Designing a helical minibinder against FliT

The starting design was an 83-residue minibinder that laid its first helix along a helical face of its target, the flagellar protein FliT from a Porticoccaceae bacterium. All structures here were computed, so every effect on binding is a prediction and not a measurement.

Target sequence: MTSSDLSVVNRQAQLQQVLALSRTMVEHAGRGEWERIAELEQQRRMDMMQALREPLVEDETGEVRESLQQLMTLNGQLAEIVRSARDESVKQYNTLRDGRKATQAYQQIGTHK

Starting design: MDREKLKKIAEKILDAEGIEAMVMTQIEFLKGQLKMIEKREFGKDDFKWIIEEIIKKFEKFFKRQKKLFKKAKKKAKKLKKKL

Co-folded model of the target and the binder:
């Protein structure tokens, strides 16, 4: 009885830590700080594996479901922010590349009278 | 100069692709966990298998990111030599 109750309390605290890390990762993604996200993911993975190491008991299933659903929402936000940042960087890359081609073409045209 | 800017932007693209792959792996793991909770099968032998799959996907992600970064460096070197 007490061992199972201690497992439930520890799991809930670990899942709340995973959610806190995920919110921090979303904040770093908004600032483009990818290295910090990778560091936090290593810690988040360890915490999540520890939290899910033992089978769930019946009376905690609802709380665990809610926590995993919140984590899914945060991961969706993170994926959207990262994809947007990637797309913007690709746009910047193409613009700079195309500007080089236009400059080179203009220099050749500039030899005309 | 423009080459250094292009190299830095390419590195940002590769870093973002790596982070996106990592996040998508977590999303697929969570989908599996939520499905098993809905069926009340969470935590048995499938749980161990799912953790092993996540570890394999993270290892594959880091290998791919490292490989793509090396390709970007080679492309930057070839462009420098042409000028």
């Amino acid at each position: 009885m007490t061992s199972s109750d201690l497992s439930v309390v520890n799991r809930q605290a670990q899942l709340q830590q995973v959610l806190a890390l995920s919110r921090t990762m979303v904040e770093h993604a908004g600032r483009g700080e990818w290295e910090r996200i990778a560091e936090l993911e290593q810690q988040r993975r360890m915490d999540m594996m520890q939290a899910l190491r033992e089978p769930l008991v019946e009376d905690e299933t609802g709380e665990v479901r809610e926590s995993l659903q919140q984590l899914m929402t945060l991961n969706g936000q993170l994926a959207e922010i990262v994809r947007s940042a990637r797309d913007e960087s690709v746009k910047q890359y193409n613009t700079l590349r195309d500007g080089r081609k236009a400059t080179q073409a203009y220099q050749q045209i500039g030899t005309h009278k | 100069m423009d080459r250094e800017k292009l190299k830095k932007i390419a590195e940002k693209i590769l870093d973002a692709e790596g982070i996106e792959a990592m996040v998508m792996t977590q999303i697929e793991f969570l989908k599996g966990q939520l499905k098993m909770i809905e069926k009340r099968e969470f935590g048995k032998d499938d749980f161990k298998w799912i953790i092993e799959e996540i570890i394999k996907k993270f290892e594959k992600f880091f290998k791919r990111q490292k490989k793509l970064f090396k390709k970007a460096k080679k492309k930057a070197k070839k462009l420098k030599k042409k000028l």

Near the beginning of that helix, binder Leu6, Ile9 and Ile13 rested on the target stretch from Ser89 to Leu96. In the middle, binder Ile19 met target Trp34, Ile37 and Val82, and farther along, binder Leu30 met target Leu68, Leu71 and Met72. The second helix leaned on target Arg45 and Met49. Each candidate was made from, and compared with, the best design so far, called the template.

The first candidate combined Glu20 to Leu with Gln26 to Asp and was predicted to be advantageous. Binder position 20 traded salt bridges to target Arg83 and Arg86 for nonpolar contact with target Ala79 and Val82. Position 26 lost a hydrogen bond to target Glu41 but gained salt bridges to target Arg44 and Arg45, which may have offset placing an acid near Glu41. Either swap could have supplied the benefit, and both entered the template.

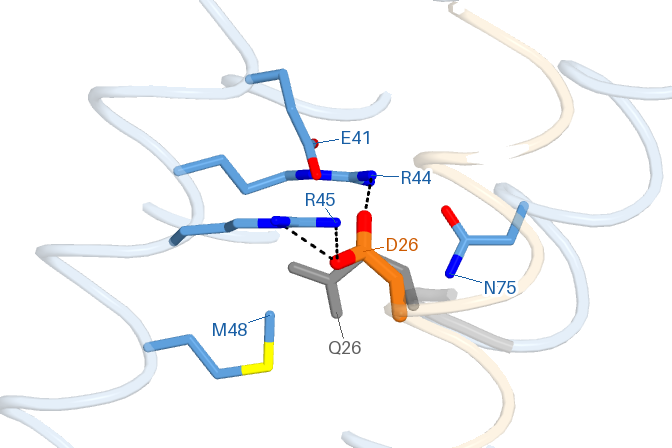
Gln26 to Asp near target Glu41, Arg44 and Arg45, with the old side chain gray, the new one orange and target residues blue. Here and below, any dashes link polar atoms that lie close in one sampled model; some don't hold up in repeat predictions, and the text doesn't count them.

Asp15 to Leu was predicted to be advantageous as well, and was carried forward. Both side chains touched target Trp34, but leucine offers an aromatic ring a nonpolar surface without the cost of stripping water from a charge. That is a plausible reason, although the binder also shifted and its Phe58 reached target Met49.

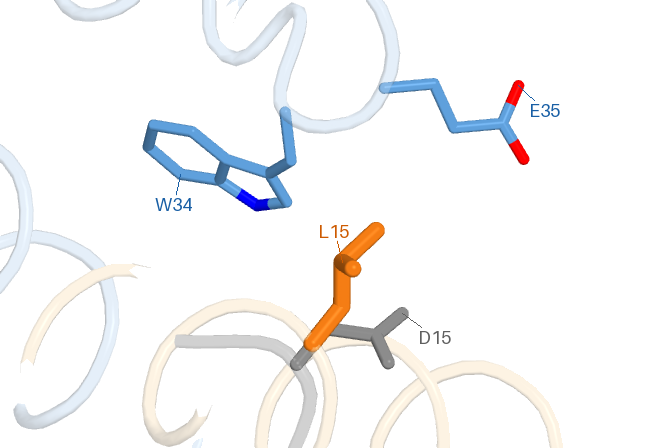
Asp15 to Leu beside target Trp34 and Glu35.

Pairing Ile9 to Val with Phe47 to Ala was predicted to be tolerated, with no real change, so the template stayed. The shorter valine still reached target Ser89, Gln92 and Tyr93. Alanine gave up the phenylalanine's contact with target Pro55, and binder Phe58 left target Met49, suggesting that these second-helix contacts mattered little.

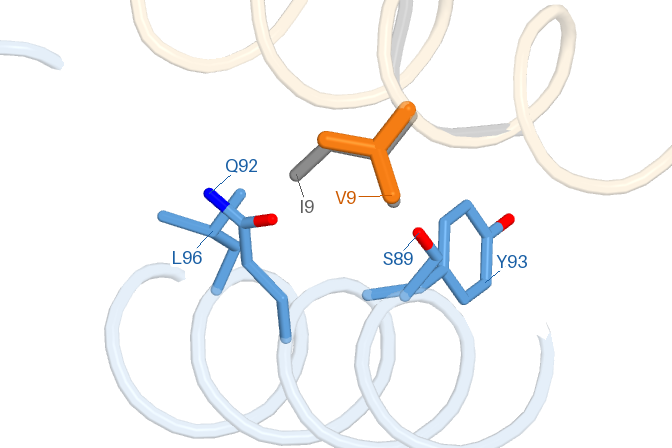
Ile9 to Val among target Ser89, Gln92, Tyr93 and Leu96.

Ile13 to Leu together with Phe29 to His was predicted to be severely damaging and was dropped. Leucine kept the isoleucine's contacts with target Arg86, Ser89 and Val90, whereas histidine lost the phenylalanine's hold on target Met48 and Leu52. Binder Phe58 and Phe62 also lost contacts. A smaller, more polar ring may suit that greasy patch poorly, but neither swap was tested alone.

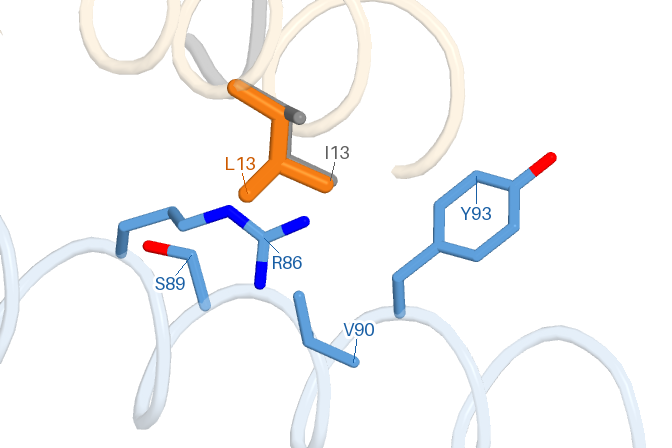
Ile13 to Leu with target Arg86, Ser89, Val90 and Tyr93.

For Leu20 to Arg with Ile55 to Arg, the predicted effect was damaging, and neither was kept. Binder Leu20 had touched target Ala79, Val82 and Arg83, but arginine met only Arg83, a residue of like charge. Binder position 55, without a stable partner in this template, now reached target Met49. Lost nonpolar contact at position 20 is a reasonable explanation, though the other arginine may have contributed.

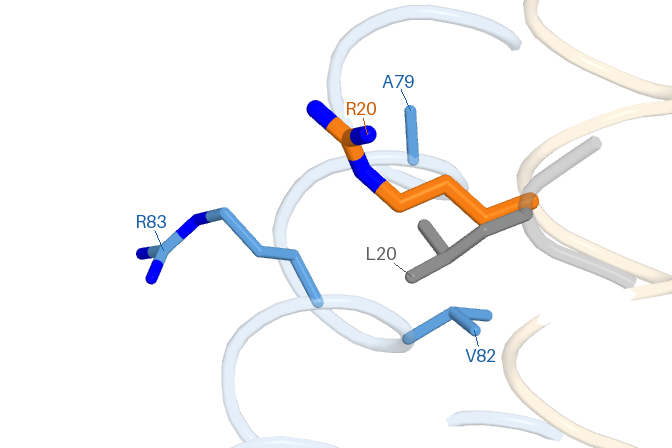
Leu20 to Arg near target Ala79, Val82 and Arg83.

The single swap Leu30 to Met was predicted to be strongly damaging and was set aside. Methionine retained the leucine's contacts with target Leu71 and Met72 and added target Met48. However, the binder shifted, its Phe58 leaving target Met49 and its Phe62 leaving target Arg45. The local contacts do not explain so large a penalty, which may reflect the shift.

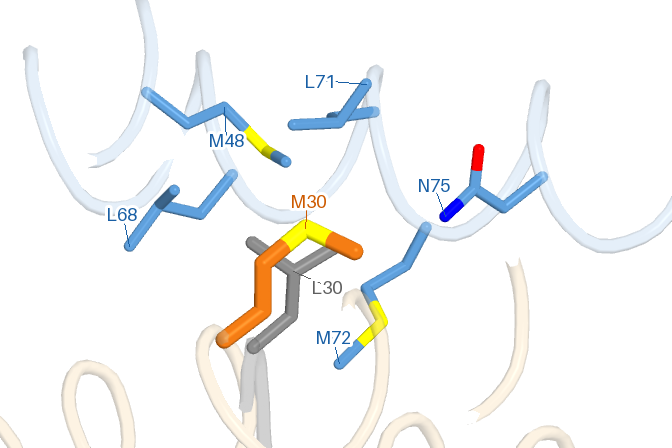
Leu30 to Met among target Met48, Leu68, Leu71 and Met72.

A candidate carrying Ala10 to Gly and Ala16 to Leu was predicted to be advantageous and became the template. Binder Ala16 had reached only target Arg86, while leucine spanned target Trp34, Val82, Ala85 and Arg86. Glycine merely grazed target Tyr93, where alanine had rested. Since glycine usually destabilizes helices, filling the largely nonpolar space at position 16 seems the likelier benefit, but the swaps were not separated.

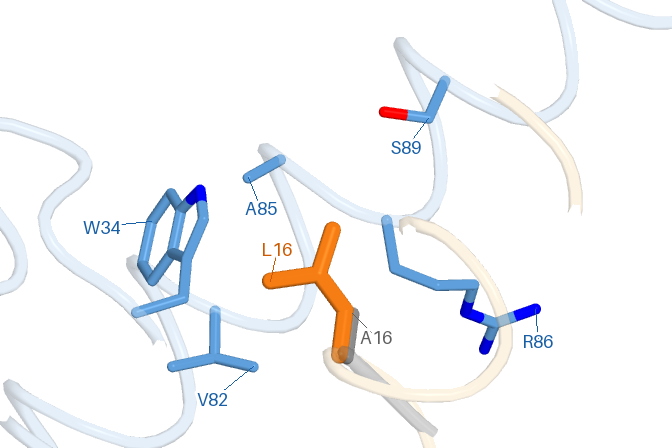
Ala16 to Leu with target Trp34, Val82, Ala85 and Arg86.

Ile19 to Leu was predicted to be tolerated but neutral, and isoleucine stayed. Both isomers touched target Trp34 and Ile37, with leucine exchanging target Val82 for Ala38. One nonpolar contact apparently stood in for another.

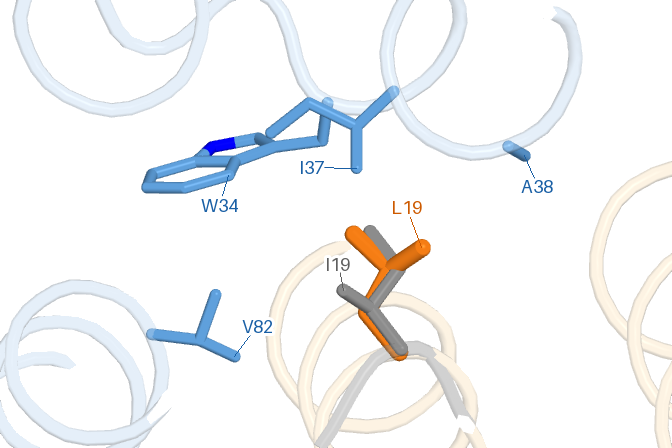
Ile19 to Leu among target Trp34, Ile37, Ala38 and Val82.

Swapping Phe58 to Trp and Phe62 to Asn was predicted to be tolerated, without a gain to carry forward. The larger ring at 58 extended from target Arg45 to Met48 and Met49. At 62, a hydrogen bond to target Arg45 replaced ring contacts with target Gln42 and Arg45. The effects may have been small or may have cancelled.

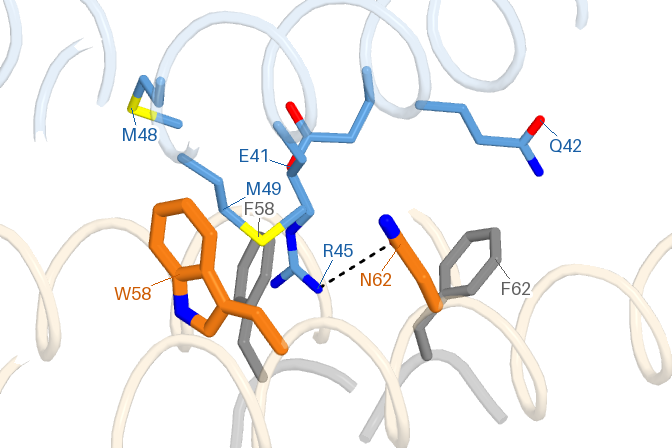
Phe58 to Trp and Phe62 to Asn near target Gln42, Arg45, Met48 and Met49.

Leu6 to Met, again with Phe62 to Asn, was likewise predicted to be tolerated and left the template unchanged. Methionine lay against target Tyr93, Leu96 and Arg97 just as leucine had, and asparagine repeated its hydrogen bond to target Arg45. Both candidates containing Asn62 thus suggested that the binder did not need a ring there.

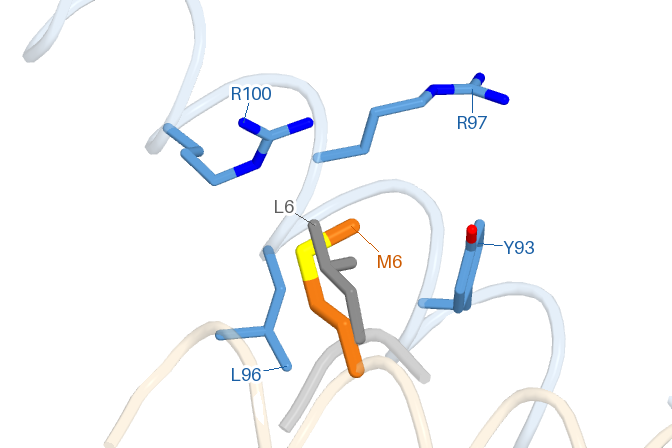
Leu6 to Met beside target Tyr93, Leu96 and Arg97.

Asp2 to Val with Leu30 to Asp was predicted to be tolerated, about level with the template, and was not adopted. Valine added target Arg100 to an existing contact with target Leu96. Binder Asp30 kept target Met72 but lost target Leu68 and Leu71, and binder Ile27 left Met72. A charge beside a nonpolar patch is normally costly, and the contacts do not explain why aspartate passed where methionine had not. Compensation by the valine is possible.

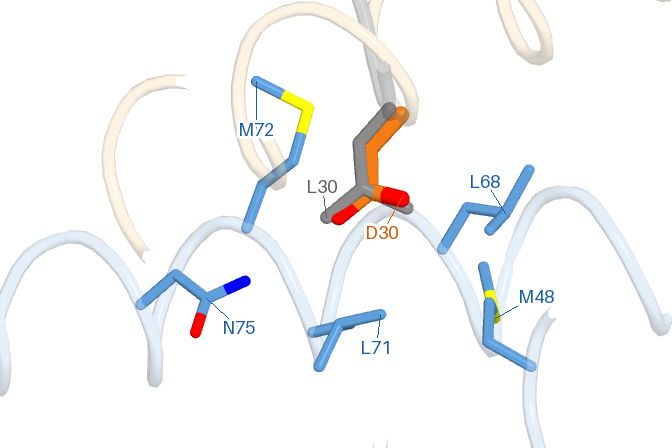
Leu30 to Asp near target Leu68, Leu71 and Met72.

The prediction for Lys12 to Val with Met22 to Asn was neutral, so these tolerated swaps were not retained. Either residue at binder position 12 only brushed target Trp34 and Ser89. Asparagine lost target Ala38 but kept target Glu41 and Arg45, including a backbone hydrogen bond with Arg45 that may depend little on the binder's side chain.

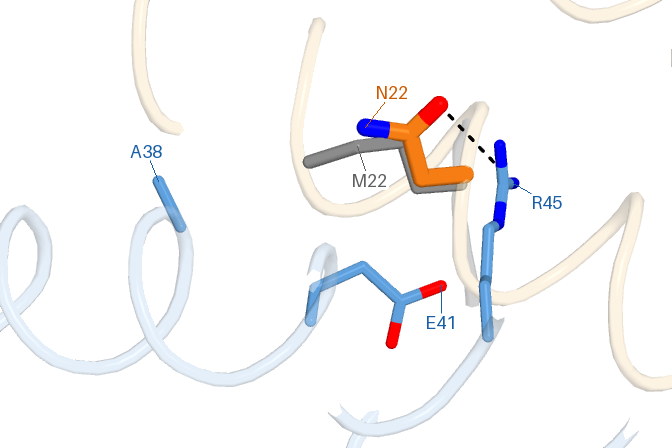
Met22 to Asn with target Ala38, Glu41 and Arg45.

Val23 to Tyr was predicted to be damaging and was rejected. Valine had sat against target Asn75, Leu78 and Ala79. Tyrosine lost Asn75 and reached out to target Met25, Glu41 and Val82, while binder Ile19 parted from target Ile37. The bulky ring probably disturbed the neighboring fit, despite new contacts here and elsewhere.

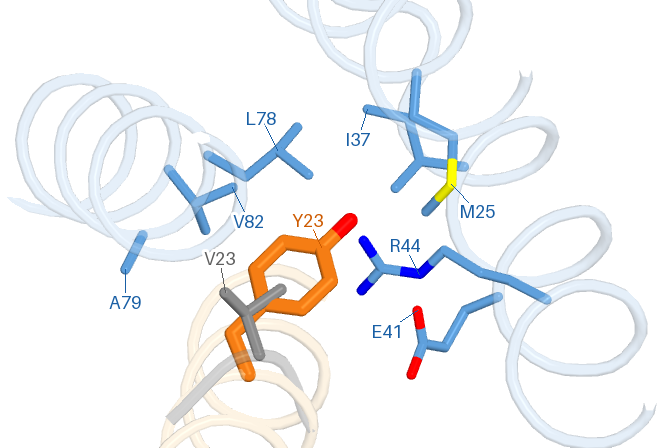
Val23 to Tyr among target Met25, Glu41, Leu78, Ala79 and Val82.

Together, Gly10 to Leu and Ile19 to Tyr were predicted to be severely damaging, and the template stood. The binder settled in a different orientation. Its Leu10 met target Arg86, Ser89, Val90 and Tyr93, where glycine had only skimmed Tyr93. Its Tyr19 touched target Glu41, abandoning the isoleucine's site on target Trp34, Ile37 and Val82. Either enlargement may have been too much for the original arrangement.

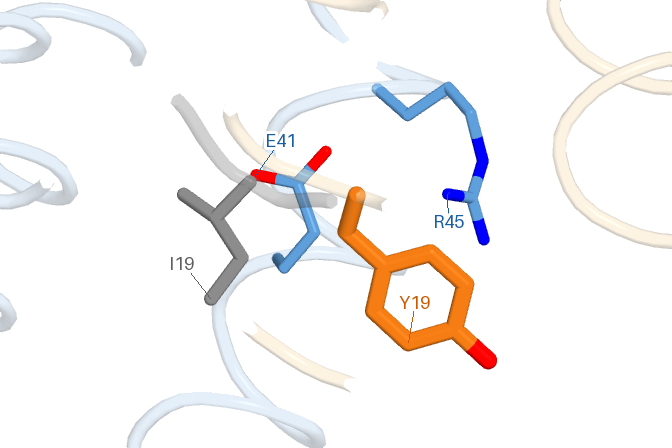
Ile19 to Tyr near target Glu41 and Arg45, with the old binder laid onto the new pose.

Lys48 to Thr was predicted to be tolerated, making no appreciable difference, and was not kept. Neither side chain at this second-helix position had a lasting contact with the target, which fits the result.

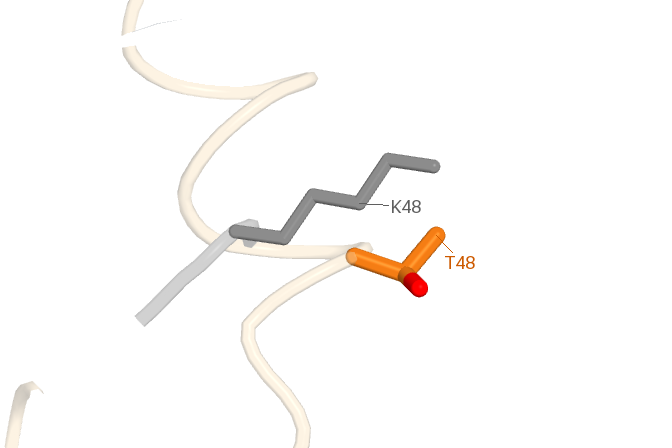
Lys48 to Thr, with the old binder laid onto the new pose and no target residue near enough to draw.

Changing Leu20 to Ile was also predicted to be tolerated without benefit, so leucine remained. In this template leucine touched target Ala79 and Arg83, whereas isoleucine touched target Val82, Arg83 and Arg86. Either shape apparently suited this surface, where arginine stems can also provide nonpolar contact.

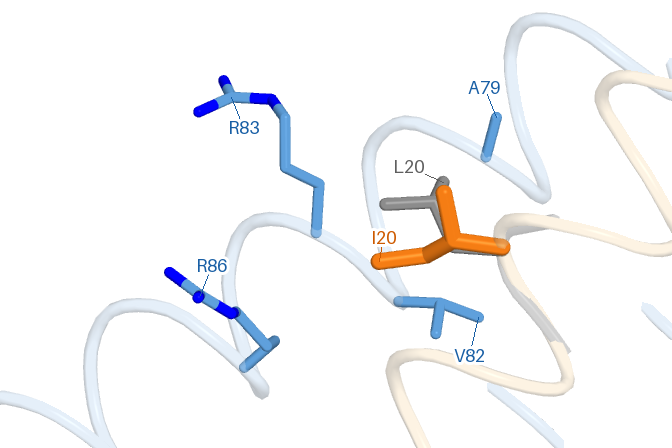
Leu20 to Ile beside target Ala79, Val82, Arg83 and Arg86.

Met22 to Tyr plus Phe58 to Glu was predicted to be tolerated, matching the template without replacing it. Tyrosine lost target Ala38 but preserved the contacts with target Glu41 and Arg45 and the backbone hydrogen bond. Glutamate lay against target Arg45 as phenylalanine had, with no salt bridge seen. Both positions appeared to accept varied chemistry.

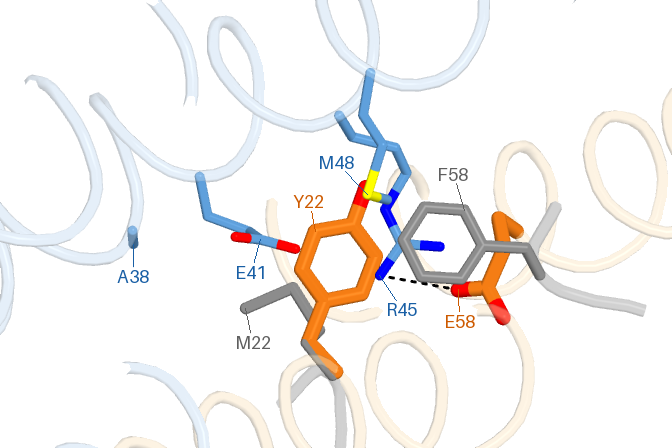
Met22 to Tyr and Phe58 to Glu near target Ala38, Glu41, Arg45 and Met48.

Val23 to Ile was predicted to be tolerated and essentially equivalent, and valine was retained. Both touched target Asn75, Leu78 and Ala79. The site seemed to have room for one extra carbon, although it had accommodated tyrosine poorly.

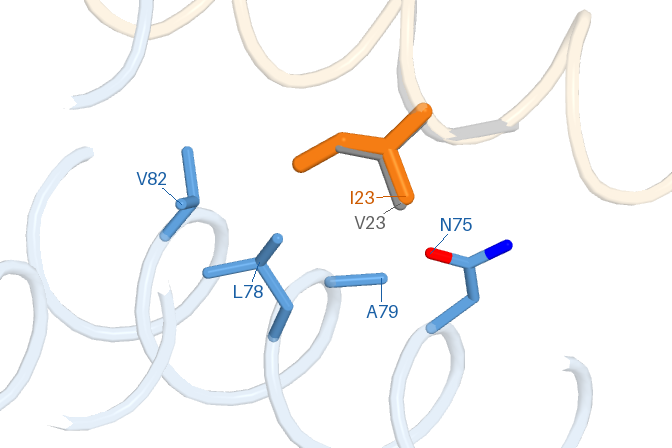
Val23 to Ile with target Asn75, Leu78, Ala79 and Val82.

The best design overall therefore carried Ala10 to Gly, Asp15 to Leu, Ala16 to Leu, Glu20 to Leu and Gln26 to Asp. Together these were predicted to be strongly advantageous over the start, and the interface was modeled with confidence.

Final design: MDREKLKKIGEKILLLEGILAMVMTDIEFLKGQLKMIEKREFGKDDFKWIIEEIIKKFEKFFKRQKKLFKKAKKKAKKLKKKL

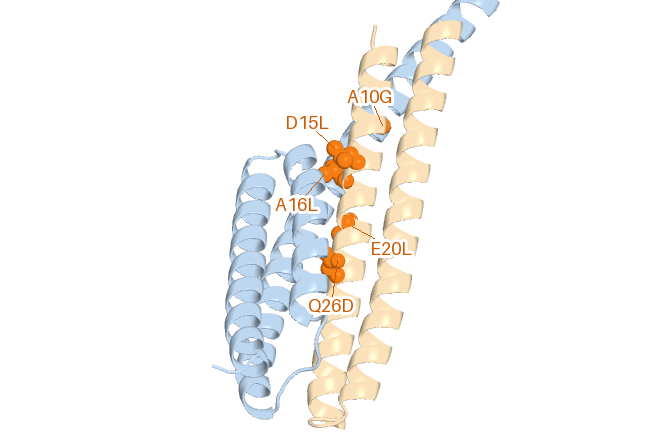
The final complex, with the target pale blue, the binder pale orange and side chains that differ from the start as orange spheres.

The predictions favor a binder whose first helix carries the interface, with medium-sized aliphatic side chains facing target Trp34, Ile37, Ala79 and Val82 and their neighbors. On the binder, that means leucine at 15 and 16, leucine or isoleucine at 19 and 20, and valine or isoleucine at 23. They also favor binder Asp26 by target Arg44 and Arg45, and binder Phe29 by target Leu52, though the preferences at 16, 26 and 29 rest on paired swaps. Binder positions 6, 9, 13 and 34 extend the nonpolar face, while 22, 58 and 62 appear permissive.

The predictions disfavor tyrosine at binder position 23 and methionine at 30, where leucine remains the best-supported choice. With less certainty, because each came with another swap, they discourage arginine at 20, histidine at 29 and large increases in bulk at 10 or 19. Reaching more of the target was not enough in itself, and the modeled preference is for side chains that fill nearby nonpolar space while preserving the fit of their neighbors.